# Antibody design against a small phage T4 protein

The target is the uncharacterized 9.5 kDa protein from the frd-Gp32 intergenic region of Enterobacteria phage T4. Its modelled binding site spans helices, strands and a loop rich in acidic residues.

Target sequence: MRLQRQSIKDSEVRGKWYFNIIGKDSELVEKAEHLLRDMGWEDECDGCPLYEDGESAGFWIYHSDVEQFKADWKIVKKSV

Starting antibody Fv: VH: EVQLVQSGAEVKKPGASVKVSCKASGYTSAFLFIHWVRQAPGQGLEWIGGIRIFDSRAYYRRKFQGRVTMTADTSTSTVYMELSSLRSEDTAVYYCARRLVTDWDVINDFAYWGQGTLVTVSS VL: DVQVTQSPSSLSASVGDRVTITCRSSQSVLRSSGRHALSWYLHKPGKAPQLLIYDASNRLSGVPDRFSGSGSGTDFTLTISSLQPEDFATYYCLQRERLYWTFGQGTKVEIK

Predicted structure:
Amino acid sequence: MRLQRQSIKDSEVRGKWYFNIIGKDSELVEKAEHLLRDMGWEDECDGCPLYEDGESAGFWIYHSDVEQFKADWKIVKKSV
Amino acid sequence: EVQLVQSGAEVKKPGASVKVSCKASGYTSAFLFIHWVRQAPGQGLEWIGGIRIFDSRAYYRRKFQGRVTMTADTSTSTVYMELSSLRSEDTAVYYCARRLVTDWDVINDFAYWGQGTLVTVSS
Amino acid sequence: DVQVTQSPSSLSASVGDRVTITCRSSQSVLRSSGRHALSWYLHKPGKAPQLLIYDASNRLSGVPDRFSGSGSGTDFTLTISSLQPEDFATYYCLQRERLYWTFGQGTKVEIK
Repeated sequence: MRLQRQSIKDSEVRGKWYFNIIGKDSELVEKAEHLLRDMGWEDECDGCPLYEDGESAGFWIYHSDVEQFKADWKIVKKSV
Repeated sequence: EVQLVQSGAEVKKPGASVKVSCKASGYTSAFLFIHWVRQAPGQGLEWIGGIRIFDSRAYYRRKFQGRVTMTADTSTSTVYMELSSLRSEDTAVYYCARRLVTDWDVINDFAYWGQGTLVTVSS
Repeated sequence: DVQVTQSPSSLSASVGDRVTITCRSSQSVLRSSGRHALSWYLHKPGKAPQLLIYDASNRLSGVPDRFSGSGSGTDFTLTISSLQPEDFATYYCLQRERLYWTFGQGTKVEIK
């Protein structure tokens, strides 16, 4: 299971990056998503396209919050 | 079910500090994020800040930075809010609150509340 | 800091009246997800606040259908279609941005 920043043409979302949690096990991806939401990361994108294979969950993250988000992701990844 | 139980009422003099506790039970997440909200007499609700229990990282409204400290005890699932240099305008009911996250719905707003703790600051 | 302003600050109404309360945020509450980071609460003296509406328009399970929320961007409305005796309380909107929460000043709904 990995975190990947997606390249998205920004026409409606300024100052944010889009990140995907990507994995083959849908239950683990969903668990990781819920843990990040519990930590306060709540700007998810239901049905946003942008990766083609496997299971994913996505978050819109302000540029200034990216370091904290990556730190929290490392904790979540080790917990699942 | 999720419950938040707070410590009892406090009476303090100006310049003192107060420490209010909030014990969480019945939760389903390892990563609890507990918030504090107050209401002074005749005033509205005011968000003070919040704390993530698992790493004790706290977020404070700017107005309270420097006077508020939030701490957590993960072994008892208890958070503490300490407010220092008390003034009469700090007289309020203090609530702890938690967001609801379920398996099929994410409600990012305060669905669970403690019973409230009255803090009175008087000479 | 985000400013959140409710109006009116108070109103008097009778049982059965339609009540409308507005909330305005100084910044858009529309998230990149398409959800609105705005909720409505009911608060009575001596009781904890009660969540009524989340994401601008979604009623929490168990909240009567006389309560409805609407709006988008910066302007939002809570409507009580037929006021009941238990609805006399103070109502707050709550705006959320980046891990910070801001309440409106509140709207007190009093019996006429």

Binder residues are marked HC (heavy chain) or LC (light chain) and numbered sequentially along each chain; unmarked residues are the target's. Each design is compared with the baseline, the best design so far, from which it is made. The structures and binding effects described here may be plausible, but all are computed rather than measured.

## 1. HC F33K and LC R96N

Q: Tighter or looser binding after HC F33K and LC R96N?

A: Looser, by prediction. CDR-H1 trades an aromatic ring for a positive charge, while CDR-L3 loses one such charge. Neither this design nor the start can be placed reliably on the target, so contacts cannot explain the result.

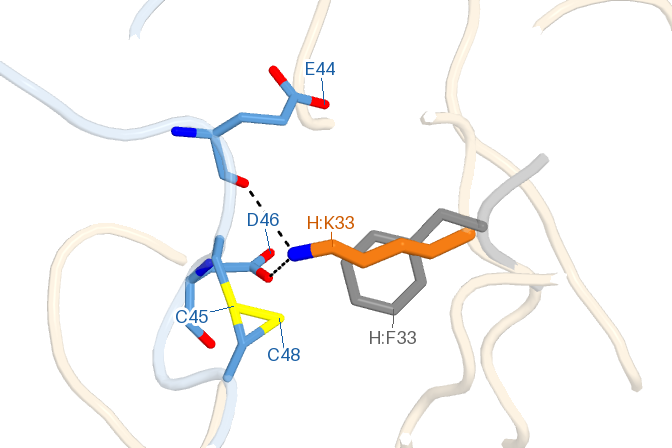
HC F33K near target E44, C45, D46 and C48 (blue), with the old side chain in gray, the new one in orange and the old binder overlaid on the new pose. Dashes in these pictures mark polar contacts in a single prediction; a bond that most other predictions lack is treated as absent in the text.

## 2. HC R99K/N108Y

Q: Should HC R99K/N108Y bind worse than the baseline?

A: No, it is predicted to bind about the same. CDR-H3 keeps its positive charge and gains an aromatic ring, but its placement remains uncertain. Neither change is kept.

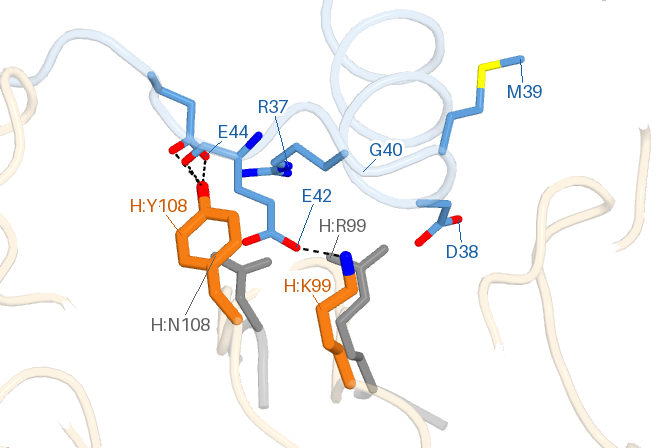
HC R99K/N108Y with target R37, D38, M39, G40, E42 and E44.

## 3. HC R52I and LC R98V

Q: In short, what is the expected effect of HC R52I and LC R98V?

A: They are expected to diminish binding. Arginines in CDR-H2 and CDR-L3 become branched hydrophobic residues. Losing positive charge may hurt against an acidic target, though no dependable structure confirms this.

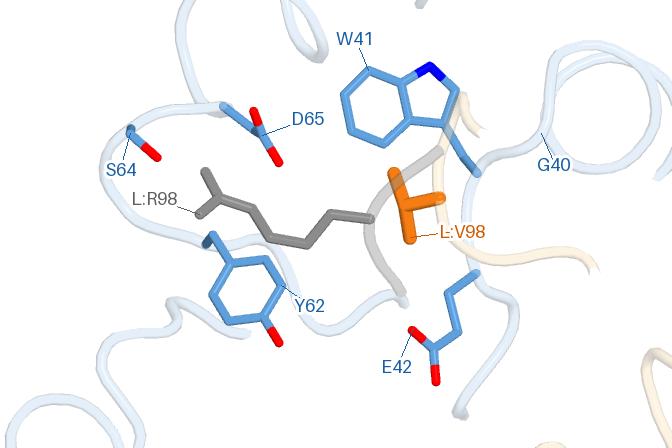
LC R98V with target G40, W41, E42, Y62, S64 and D65.

## 4. HC S29F/F31V

Q: At a best estimate, does HC S29F/F31V strengthen, weaken or preserve binding?

A: It weakens binding, by this prediction. CDR-H1 swaps a small hydroxyl side chain for a ring and loses a ring two positions later. With the pose unresolved, neither change can be singled out.

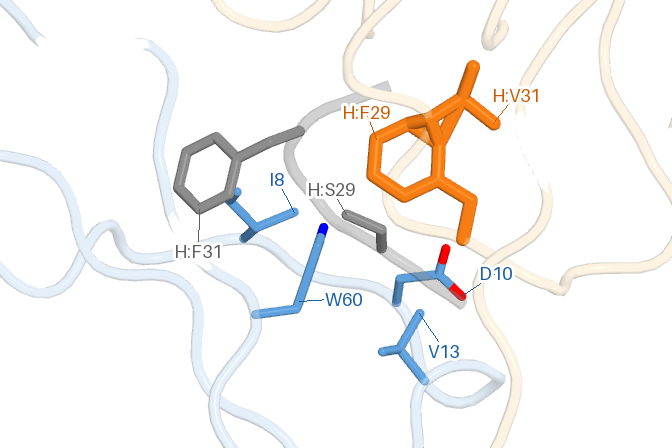
HC S29F/F31V with target I8, D10, V13 and W60, the old binder overlaid on the new pose.

## 5. HC V106T and LC S32P

Q: Is binding tighter or looser with HC V106T and LC S32P?

A: Neither, really, in the model. Threonine adds a hydroxyl to CDR-H3, and proline restricts the CDR-L1 backbone. There are still no trustworthy contacts to compare.

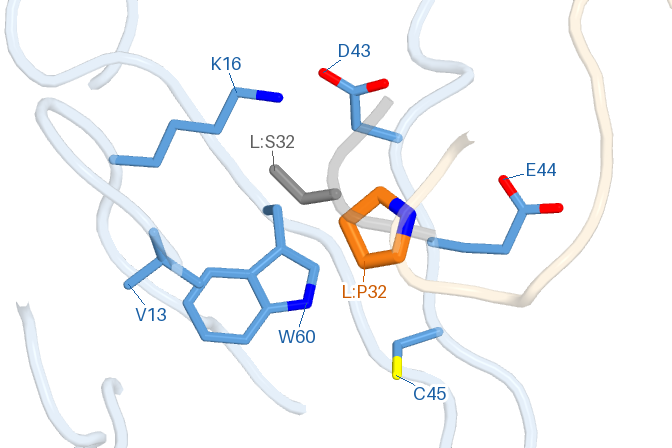
LC S32P with target V13, K16, D43, E44, C45 and W60.

## 6. HC F33L and LC R31L

Q: Should we expect worse binding from HC F33L and LC R31L?

A: No, the prediction is about the same. Leucines replace a CDR-H1 ring and a CDR-L1 charge without settling the pose. The starting design remains the baseline.

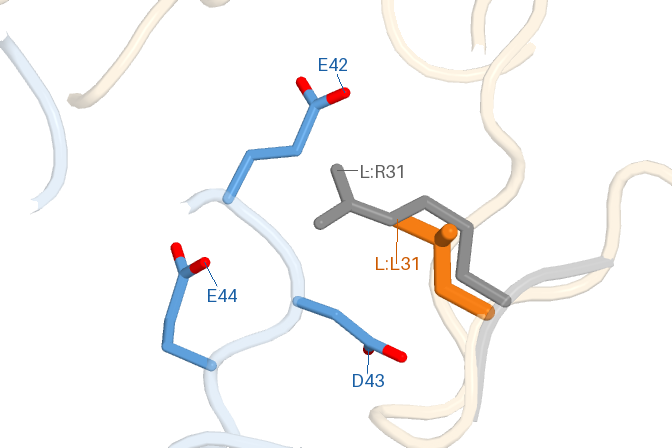
LC R31L with target E42, D43 and E44.

## 7. HC R99K and LC R31L

Q: What effect is expected from HC R99K with LC R31L?

A: They are expected to enhance binding, and both enter the baseline. A credible pose now emerges: HC K99 hydrogen-bonds to the backbone of R37 and rests against D38, while LC L31 only grazes E42 and D43.

Each change appears earlier with a different partner and brings no gain. They may need each other, or those partners may mask a benefit.

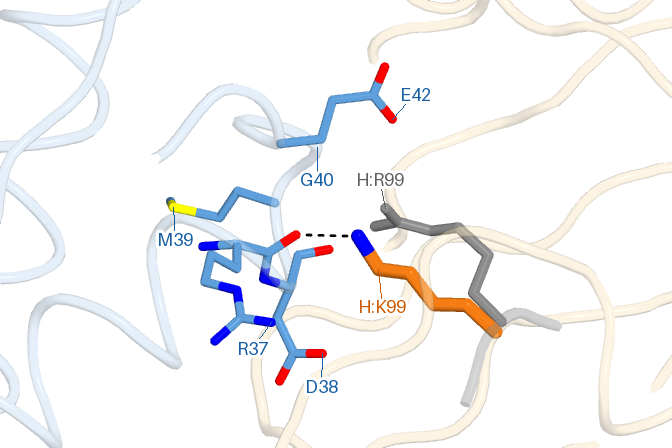
HC R99K with target R37, D38, M39, G40 and E42.

## 8. HC V106T and LC S32F

Q: Do HC V106T and LC S32F strengthen, weaken or preserve binding?

A: They preserve it, as computed, and are not kept. HC V106 contacts R37, whereas threonine hydrogen-bonds to R37, E44 and D46. LC F32 gives up serine's side-chain bonds to K16 and D43 and lies against R14, K16 and W60. LC R35 also loses its salt bridge to E44, so gains and losses plausibly cancel.

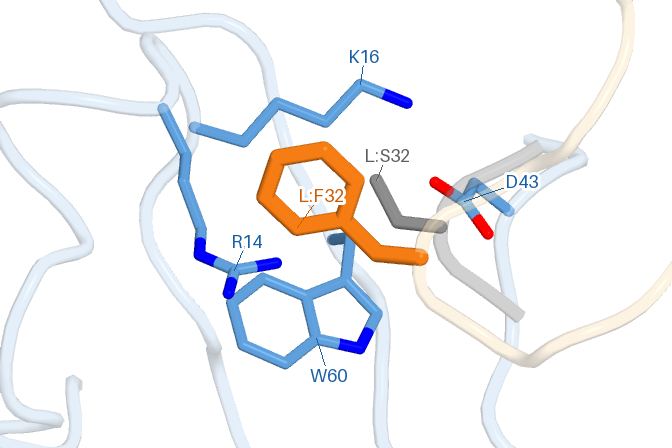
LC S32F with target R14, K16, D43 and W60.

## 9. HC S29R and LC S32L

Q: Tighter or looser after HC S29R and LC S32L?

A: Far looser, by prediction. In the baseline, HC S29 hydrogen-bonds to D38, and LC S32 to K16 and D43. With both replaced, the binder no longer has a reliable placement. Arginine might seem suited to acidic D38, but it may be too long for the space serine occupies; its effect is not isolated here.

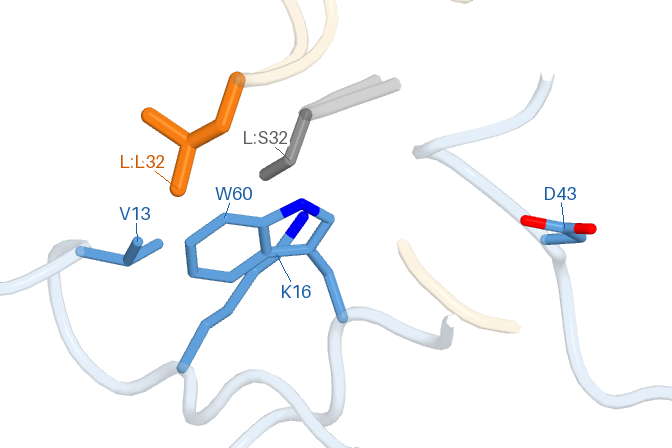
LC S32L with target V13, K16, D43 and W60.

## 10. HC V106Y and LC S32I

Q: Should the design with HC V106Y and LC S32I bind worse than the baseline?

A: No, it is modelled as about equal, and the baseline stands. Tyrosine keeps contact with R37 and reaches E33 and D46 with hydrogen bonds. LC I32 lies against R14, K16 and W60 but lacks serine's bonds, and HC K99 lets go of R37 and D38. This looks like an even trade.

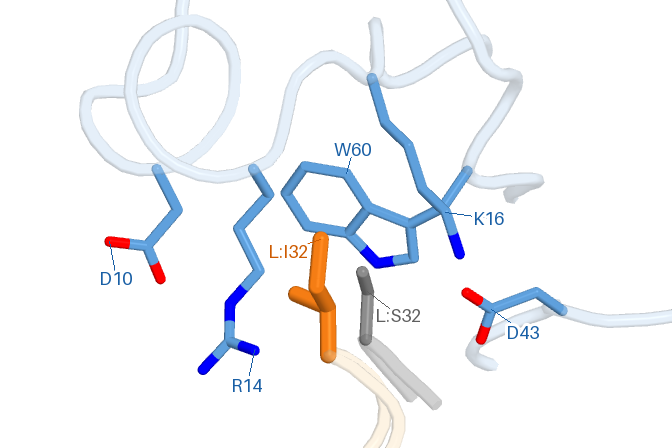
LC S32I with target D10, R14, K16, D43 and W60.

## 11. HC V101K/V106W and LC R35H

Q: Briefly, what should HC V101K/V106W and LC R35H do to binding?

A: They are expected to have essentially no effect and are not kept. HC K101 turns valine's simple contact with D38 into a salt bridge, and HC W106 leaves R37 to lie along E42, D43 and E44. Perhaps offsetting this, LC H35 loses arginine's salt bridge to E44, and HC S29 its bond to D38.

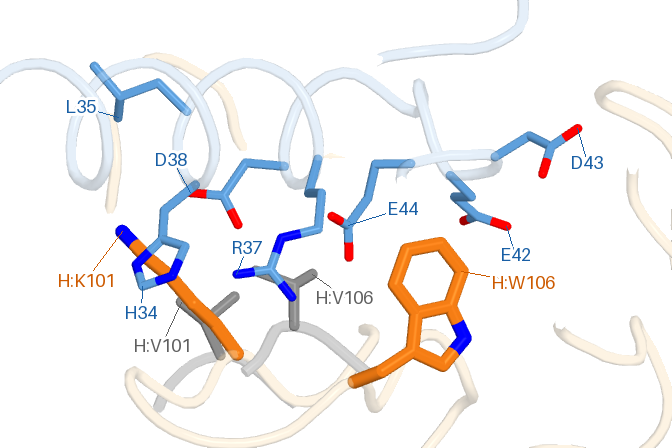
HC V101K/V106W with target H34, L35, R37, D38 and E42 to E44, the old binder overlaid on the new pose.

## 12. HC L32S/F54I

Q: Is HC L32S/F54I likely to strengthen, weaken or preserve binding?

A: It strengthens binding, by this prediction, and becomes the baseline. HC L32 has no lasting contact with the target, whereas serine hydrogen-bonds to D38. In CDR-H2, HC F54 sits against M39 and I75, which isoleucine only brushes, though HC D55 now meets I75. Another hydroxyl at the D38 carboxylate is an appealing explanation, but the two changes are not tested separately.

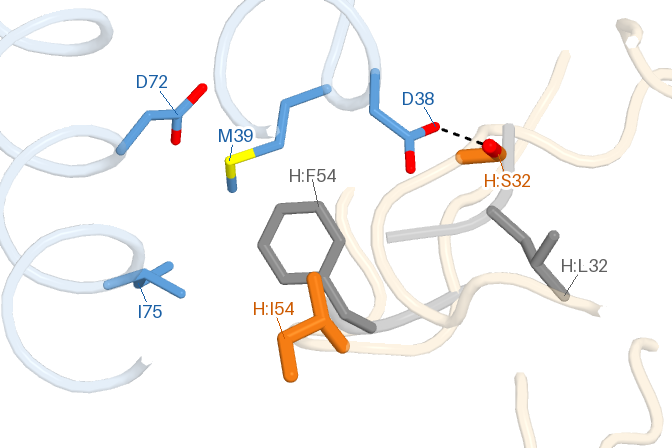
HC L32S/F54I with target D38, M39, D72 and I75.

## 13. HC V101S/V106K/N108Y

Q: Tighter or looser binding with HC V101S/V106K/N108Y?

A: Tighter, in the model, and all three changes carry forward. HC V106 lies against H34, R37 and D38; lysine instead forms salt bridges with E44 and D46. HC Y108 keeps asparagine's contact with E42 and adds R37, while HC S101 gives up valine's contact with D38.

Charge pairing and the broader ring may together outweigh the losses, which include the bonds from HC K99 to the target backbone.

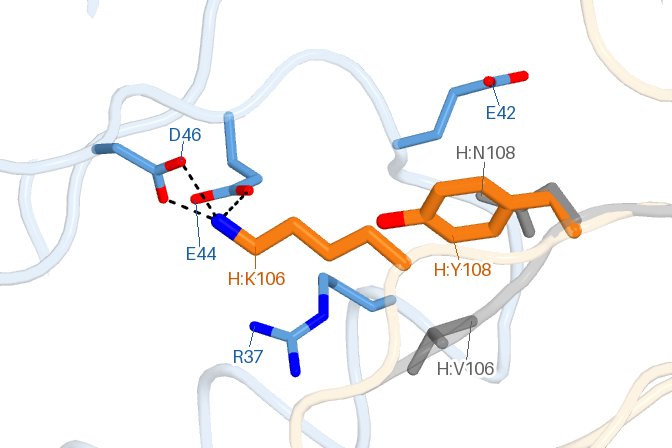
HC V106K/N108Y with target R37, E42, E44 and D46, the old binder overlaid on the new pose.

## 14. LC S32R/S33K

Q: Should LC S32R/S33K bind worse than the baseline?

A: Yes, it is predicted to bind far worse. LC R32 forms salt bridges with E33, D43 and E52, but sits close to positively charged R37, and LC K33 merely skims L50. The serines' hydrogen bonds to K16 and D43 disappear, as do those from HC S29 and HC S32 to D38. The long side chains seem to disturb the fit of both chains.

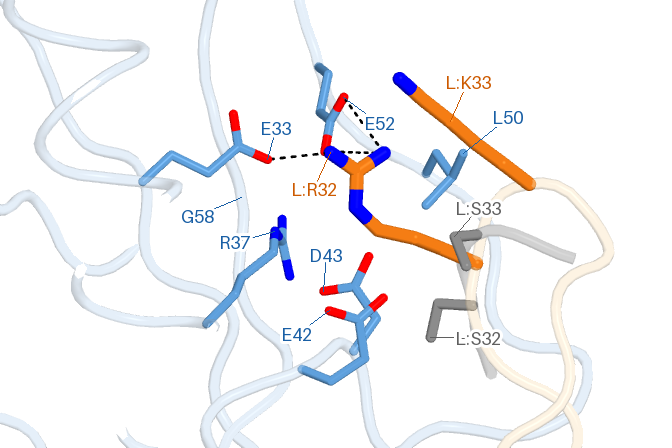
LC S32R/S33K with target E33, R37, E42, D43, L50 and E52, the old binder overlaid on the new pose.

## 15. HC S29V/K106H and LC S32L

Q: What is the expected effect of HC S29V/K106H and LC S32L?

A: Little or none is expected, so the baseline stays. HC V29 loses serine's bond to D38, and LC L32 rests on E44 and W60 without bonding to K16 or D43. The pose shifts: HC H106 trades lysine's salt bridges for hydrogen bonds to H34 and D38, and HC K99 pairs with E42. These new contacts may compensate.

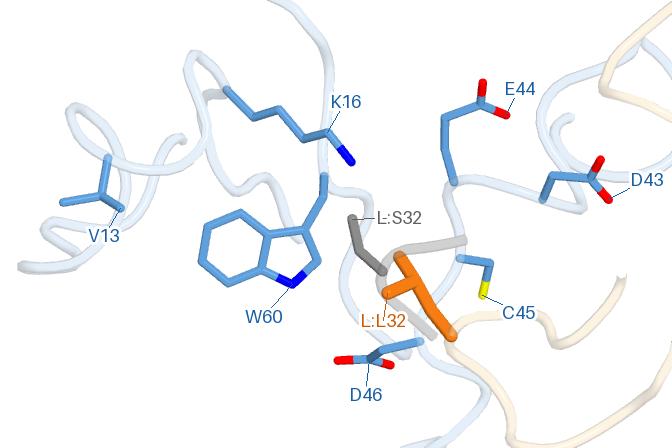
LC S32L with target V13, K16, D43 to D46 and W60.

## What this target wants from a binder

The best overall is design 13, carrying HC L32S/F54I/R99K/V101S/V106K/N108Y and LC R31L. It is predicted to bind far better than the start, with moderate confidence in its interface.

Final sequence: VH: EVQLVQSGAEVKKPGASVKVSCKASGYTSAFSFIHWVRQAPGQGLEWIGGIRIIDSRAYYRRKFQGRVTMTADTSTSTVYMELSSLRSEDTAVYYCARKLSTDWDKIYDFAYWGQGTLVTVSS VL: DVQVTQSPSSLSASVGDRVTITCRSSQSVLLSSGRHALSWYLHKPGKAPQLLIYDASNRLSGVPDRFSGSGSGTDFTLTISSLQPEDFATYYCLQRERLYWTFGQGTKVEIK

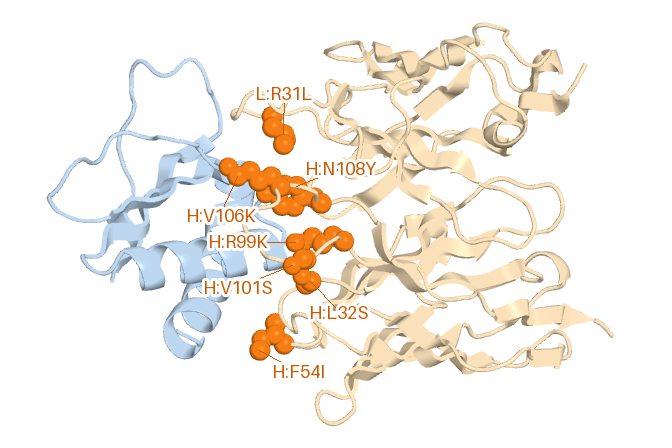
The final complex, with the target in pale blue, the binder in pale orange and side chains that differ from the start as orange spheres.

The predictions favor positive side chains placed at particular acids: HC K99 at D38, HC K106 and LC R35 at E44 and D46, LC R96 at E42, LC R98 at D65 and HC R52 at D72. HC position 106 is permissive, also accepting threonine, tyrosine, tryptophan or histidine alongside other changes.

They also favor small hydrogen-bonding residues, with HC S29 and HC S32 at D38, LC S32 at K16 and D43, and the LC S33 backbone at D43. Aromatic rings supply packing: HC F31 covers the hydrophobic patch of L35, M39, I75 and V76, HC F33 meets M39, and HC Y108 lies against R37 and E42.

The predictions discourage long positive residues at LC 32 and 33 together, bulky residues at HC 29, a charge at HC 33, and removing HC F31 or the arginines at HC 52, LC 96 and LC 98. Each warning comes from combined changes, so blame on any single position remains an inference.